User: How does a binder grip a surface that mixes arginines, an aspartate and hydrophobic side chains, many of them on loops? The target is a lipolytic protein from Bifidobacterium, and the binder is an 89-residue minibinder.

Target: MLIFPKHSRIVFVGDSITDAGRDRTAFPGGWGYGNGYVNALHNLLTAVYPDRALCTINSGVSGNDIVEMAERWQRDVIDLNPDYVSVMIGVNDAWRYFDGPLWQARLNTVDEFECIYDDLLDRTRREAPNLKGLIVMRPFMFEPNPADQMRAKIEEFAAASRRVAERHDAIFVDTQAAVDHWLTQLHGCLASQDRVHPYERGAMIIARSWCQSVGFDWNRTDFDD

Starting binder: MAITKEDLLKALEKLYKEYKKAVKKGEFKTSKIDEFLEELKEELKKIPDDEVINDHFSVIKKIAKRKKKDEDDLAIMGQLLEHILIELK

Here is the predicted structure of the unmutated complex.
Amino acid sequence: MLIFPKHSRIVFVGDSITDAGRDRTAFPGGWGYGNGYVNALHNLLTAVYPDRALCTINSGVSGNDIVEMAERWQRDVIDLNPDYVSVMIGVNDAWRYFDGPLWQARLNTVDEFECIYDDLLDRTRREAPNLKGLIVMRPFMFEPNPADQMRAKIEEFAAASRRVAERHDAIFVDTQAAVDHWLTQLHGCLASQDRVHPYERGAMIIARSWCQSVGFDWNRTDFDD
Amino acid sequence: MAITKEDLLKALEKLYKEYKKAVKKGEFKTSKIDEFLEELKEELKKIPDDEVINDHFSVIKKIAKRKKKDEDDLAIMGQLLEHILIELK
Repeated sequence: MLIFPKHSRIVFVGDSITDAGRDRTAFPGGWGYGNGYVNALHNLLTAVYPDRALCTINSGVSGNDIVEMAERWQRDVIDLNPDYVSVMIGVNDAWRYFDGPLWQARLNTVDEFECIYDDLLDRTRREAPNLKGLIVMRPFMFEPNPADQMRAKIEEFAAASRRVAERHDAIFVDTQAAVDHWLTQLHGCLASQDRVHPYERGAMIIARSWCQSVGFDWNRTDFDD
Repeated sequence: MAITKEDLLKALEKLYKEYKKAVKKGEFKTSKIDEFLEELKEELKKIPDDEVINDHFSVIKKIAKRKKKDEDDLAIMGQLLEHILIELK
């Protein structure tokens, strides 16, 4: 059973994978939700659950690591009066270790990432009066080899994300498990050019994983009384 | 006679377009935000009062009161306007 009550406001926050090229000038819908998993979810929830009139909001910002996301948390999460917050963050925290020898602005440690993440979720429970739940999405990579250096680094931040989710009794969306399962059948180049940013095909894999974690019913035929 | 969803959508698109032009020129004034909100409020009066629509509009008003706004603020307001339309039955 879908966990979201009628009229729930669901705020999606994260980086470029959440932002997904959303057109800040579009009205209504369409490209205003980008071409990623948030747009897919907006369409799926509206198509299957029109009677629940769910309010999805895309607050993703390209390039964010957890520090940059935290700096805008009041504006882009708390002020939106959410019933649910769905967070996906960590790929850029990991990627900074591989961007080049001159990237010295900031390398977030896994411990710093976990601490900031924990503080953000704790703050959300205190300051968002209508909050009913938290959803934490595992940062992922379209790379089947777990010994790949970048994949292994992402797994450190993914483990921290899982610990934070457990500590806050959040729903954990295991995006990487869905990605890995899919990669047993098709080459990753069909889902993403750079193993990080999905095409629409890859975005649907992520959206499906989210749906499974929140009780989405693909076979729904009747609306609620 | 109540207005249609299409009539409301057209009115909101026009208001949003005018608001967006002011923001892009960098000559944005708080009076343009106030004009947008007043016109939106007047259009919403043409339908029966609705607690959920009022809640979406309250978030739009909160964003509109920010001292400095940018394209991300406008985008969120646009997403909320879509959800006001979804509540129109």

Advisor: It has to balance charge, shape and the cost of removing water from polar groups. All structures and outcomes here come from comparing computed models, not from measurement. Each round makes substitutions in the reference, the best design so far, and is judged against it.

User: Is Lys62Asn better, worse or the same for binding?

Advisor: Predicted about the same, so the reference stays. Binder Lys62, on helix 3, rests against target Asp79, while the shorter asparagine makes no lasting contact. That touch appears dispensable.

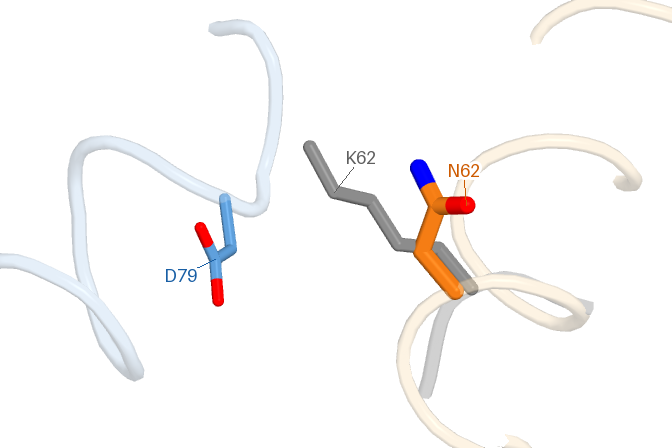
Lys62Asn is shown near target Asp79, with the old side chain gray, the new one orange and the target blue. Only one of the repeated predictions is pictured each time, with dashes for its possible hydrogen bonds; the discussion ignores those that don't recur across predictions.

User: What happens to binding with Leu12Phe+Glu87Met?

Advisor: Predicted binding stays put, and neither is kept. Binder position 12, on helix 1, has no stable target contact either way. On helix 4, methionine replaces a hydrogen bond to target His7 with packing, possibly an even trade.

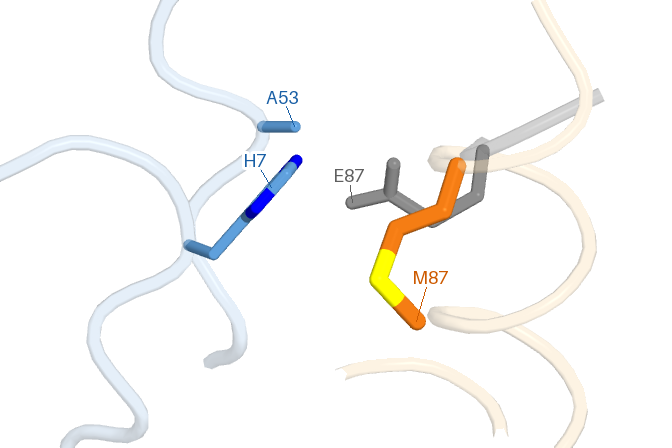
Glu87Met is shown with target His7 and Ala53.

User: Does Val59Met+Ala75Glu improve binding?

Advisor: No, it is a large predicted regression. Binder Val59, on helix 3, nestles against target Leu80 and Asn81, and Ala75, on helix 4, against target Arg24. The variant cannot be placed reliably. Either longer side chain might crowd its site.

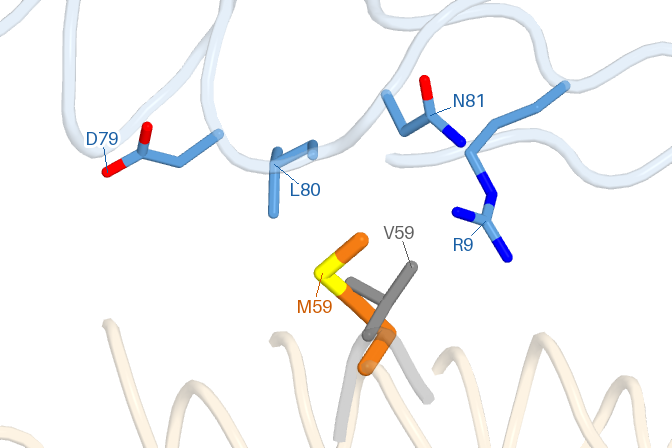
Val59Met is shown with target Arg9, Asp79, Leu80 and Asn81.

User: Is Leu9Gln predicted to be the better binder?

Advisor: No, predicted comparable, so it is dropped. Neither side chain at this helix 1 position consistently reaches the target.

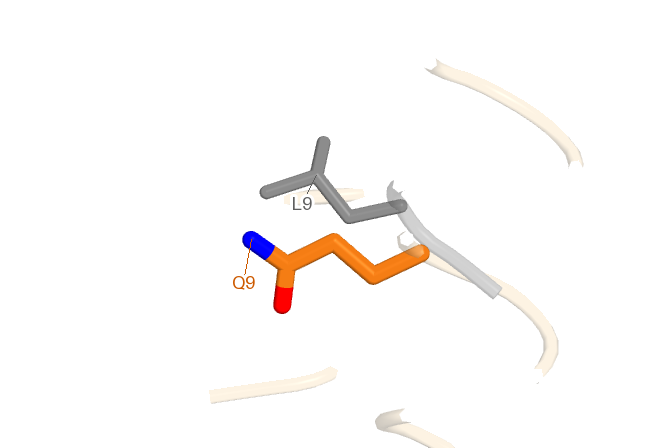
Leu9Gln is shown with the old binder overlaid on the new pose and no target residue close enough to draw.

User: How does Asp55Glu+His83Gln compare with the reference?

Advisor: It is predicted better and becomes the reference. On helix 3, Glu55 keeps the salt bridge to target Arg9 and adds hydrogen bonds to target Asn81 and Asn130. On helix 4, Gln83 stays against target Cys55 but exchanges histidine's hydrogen bonds, to target Tyr33 and the Thr56 backbone, for one to the target's Ala53 backbone. This round alone cannot divide the credit.

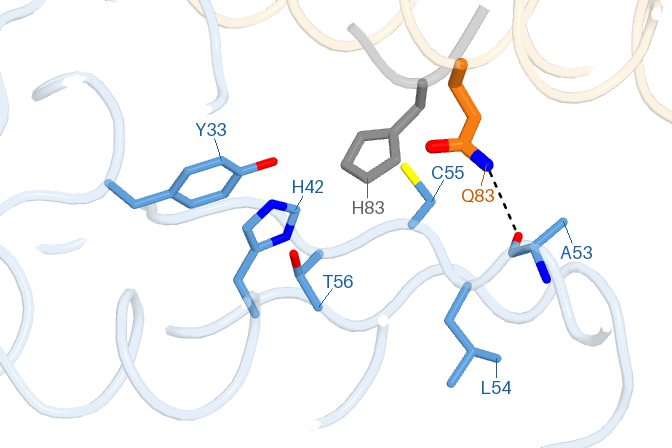
His83Gln is shown with target Tyr33, His42 and Ala53 through Thr56.

User: If I introduce Ser58His, what happens?

Advisor: Predicted binding decreases, so serine stays. Both side chains, on helix 3, only graze target Asn81, and the contacts do not explain the loss.

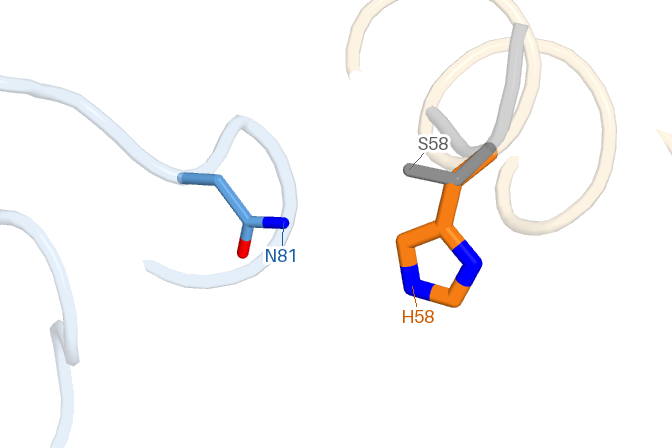
Ser58His is shown with target Asn81.

User: Is Glu55Asp an improvement?

Advisor: Yes, a predicted improvement, and it is carried forward. Aspartate now holds the same target partners, Arg9, Asn81 and Asn130, perhaps with less flexibility to give up. This reference differs from the start only by His83Gln, which isolates that substitution as beneficial.

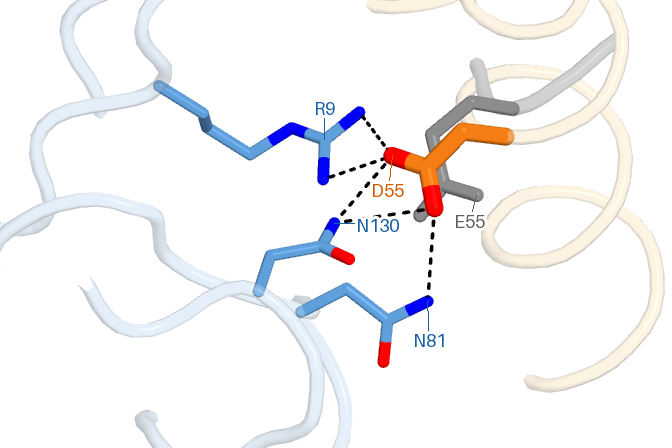
Glu55Asp is shown with target Arg9, Asn81 and Asn130.

User: Is Lys62Arg+Glu82Phe expected to bind better?

Advisor: Yes, predicted better, and both join the reference. Binder Arg62 still leans on target Asp79 and adds a hydrogen bond to its backbone. On helix 4, Glu82 only brushes target Pro28, whereas phenylalanine lies against target Phe27, Pro28 and Gly29, a largely nonpolar patch that plausibly suits a ring. Target Phe27 also changes partners along helix 1, from binder Tyr19, Lys20 and Val23 to Leu9, Leu12 and Glu13. Either substitution could drive the gain.

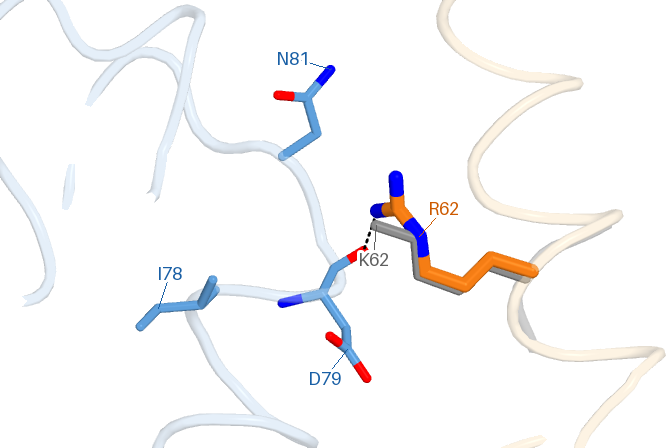
Lys62Arg is shown with target Ile78, Asp79 and Asn81.

User: Is Asp55Gln+Arg66Asp better, worse or the same?

Advisor: Far worse in the prediction, with no trustworthy bound arrangement. Glutamine removes the charge that pairs with target Arg9. Arg66, in a binder loop, forms a salt bridge with target Asp79 and a hydrogen bond to the target's Arg75 backbone, so aspartate would set acid against acid. Either change could be responsible.

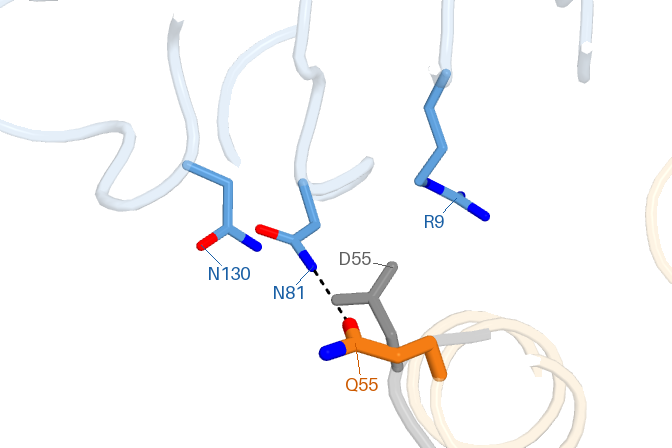
Asp55Gln is shown with target Arg9, Asn81 and Asn130.

User: What does Tyr16Phe+Phe82Glu do to binding?

Advisor: Modelled binding falls sharply. Binder Tyr16, on helix 1, lies along the target loop from Thr25 to Pro28, but Phe16 has no stable contact. Binder Glu82 merely skims target Pro28 and Gly29, where the ring sat snugly. Both helices seem to loosen their hold on this loop, though the substitutions' shares are unknown.

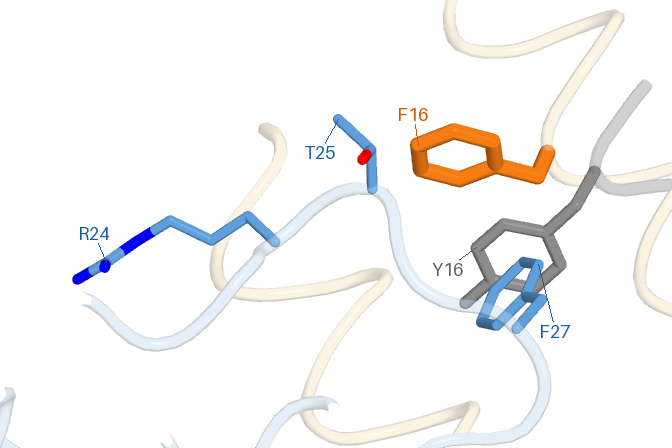
Tyr16Phe is shown with target Arg24, Thr25 and Phe27, the old binder overlaid on the new pose.

User: Does Ala75Phe represent an improvement?

Advisor: No, a predicted regression. Alanine touches target Arg24, while the ring also reaches target Arg22, Asp23, Gly32 and Asn58. However, binder Leu9, Leu12 and Glu13 lose target Phe27, suggesting that the added bulk disturbs the fit elsewhere.

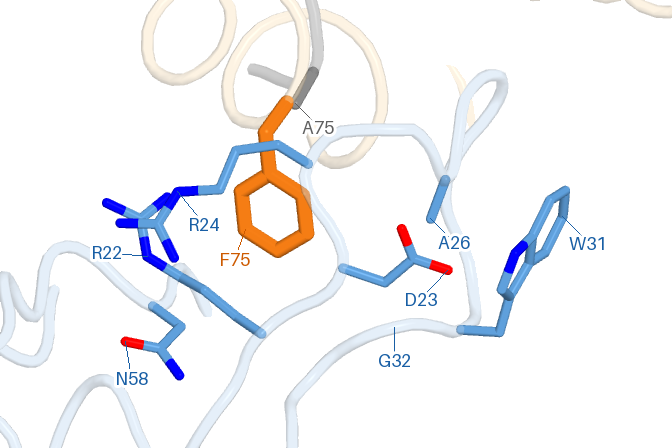
Ala75Phe is shown among target residues including Arg22, Asp23, Arg24, Gly32 and Asn58.

User: Is Arg62Tyr+Glu71Trp predicted to be the better binder?

Advisor: No, predicted far worse. Tyrosine stays against target Asp79 but loses the backbone hydrogen bond. On helix 4, tryptophan keeps contact with target Arg24 and adds Thr25, yet removes a negative charge beside that arginine. Helix 1 also sheds contacts. Lost polar complementarity at either position may contribute.

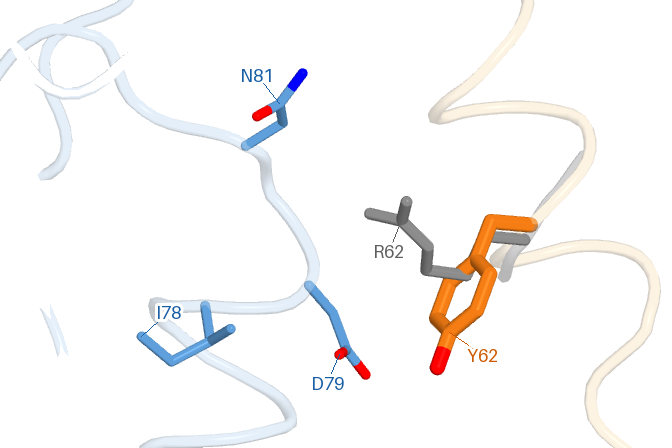
Arg62Tyr is shown with target Ile78, Asp79 and Asn81.

User: Where does Val59Asp+Gly78Ile stand against the reference?

Advisor: It is predicted far worse, and its placement is uncertain. Aspartate puts charge where valine meets the hydrophobic target Leu80. Isoleucine adds bulk on helix 4, where glycine just reaches target Pro28. Either could spoil the fit.

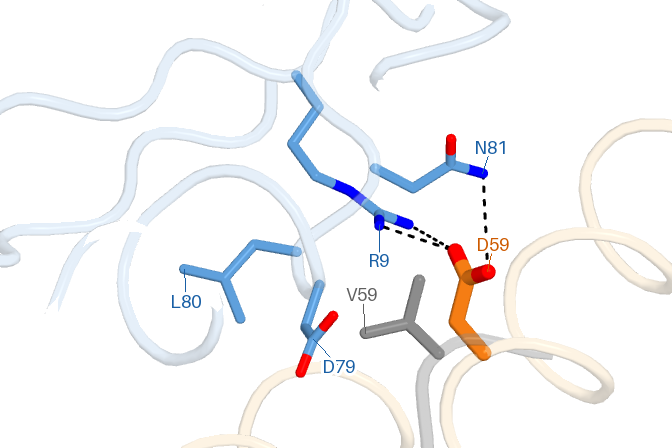
Val59Asp is shown with target Arg9, Asp79, Leu80 and Asn81.

User: Suppose I introduce Arg62Asn+Asp72Trp. What happens?

Advisor: Predicted binding decreases greatly. Asparagine keeps the hydrogen bond to the target's Asp79 backbone but loses the packing. On helix 4, tryptophan trades salt bridges with target Arg22 and Arg24 for packing against them and Ile57, plus a backbone hydrogen bond to Arg24. The lost charge is a plausible cause, though it is not tested alone.

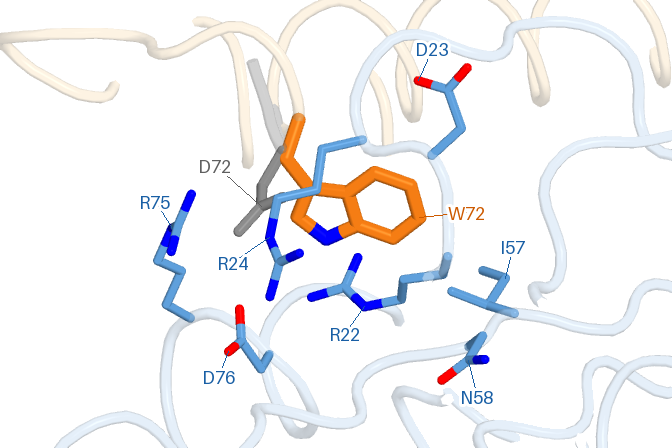
Asp72Trp is shown among target residues including Arg22, Arg24, Ile57 and Arg75.

User: Does Leu12Asp+Glu87Leu improve binding?

Advisor: No, the computed regression is large. Binder Leu12 touches target Phe27 in this reference, and aspartate brings charge against that ring and Pro28, while binder Phe82 loses Phe27. Binder Leu87 gives up the hydrogen bond to target His7 and hardly reaches it. Methionine is tolerated at 87 in an earlier pair, which points tentatively toward the aspartate.

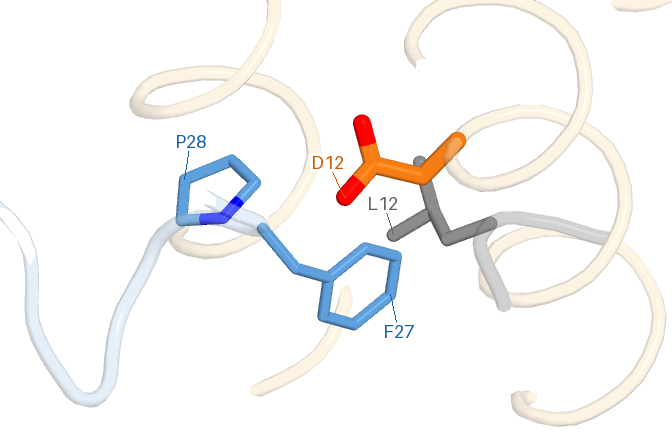
Leu12Asp is shown with target Phe27 and Pro28.

User: Which design comes out best overall?

Advisor: The one carrying Lys62Arg+Glu82Phe+His83Gln. It is predicted to bind far better than the start, with a confidently modelled interface.

Final binder: MAITKEDLLKALEKLYKEYKKAVKKGEFKTSKIDEFLEELKEELKKIPDDEVINDHFSVIKRIAKRKKKDEDDLAIMGQLLFQILIELK

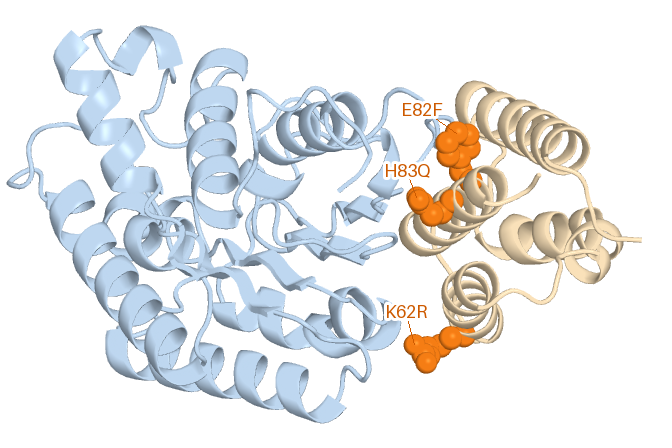
The final complex is shown with the target pale blue, the binder pale orange and side chains that differ from the start as orange spheres.

User: What does this target want from a binder?

Advisor: The predictions favor aromatic and nonpolar side chains around the target loop from Thr25 to Gly29, supplied by binder Leu12, Tyr16 and Phe82. They favor acids facing the target's arginines: binder Asp55 for Arg9, Asp72 for Arg22 and Arg24, and Asp70 and Asp73 for Arg75. Binder Arg62 and Arg66 engage target Asp79, while binder Val59 and Ile76 cover target Leu80.

The clearest individual preferences in the binder are glutamine over histidine at 83, aspartate over glutamate at 55, serine over histidine at 58 and alanine over phenylalanine at 75. The rest relies on paired substitutions or modelled contacts alone. With that caution, the predictions argue against removing salt bridges, placing charge on hydrophobic patches and adding bulk merely to touch more of the target.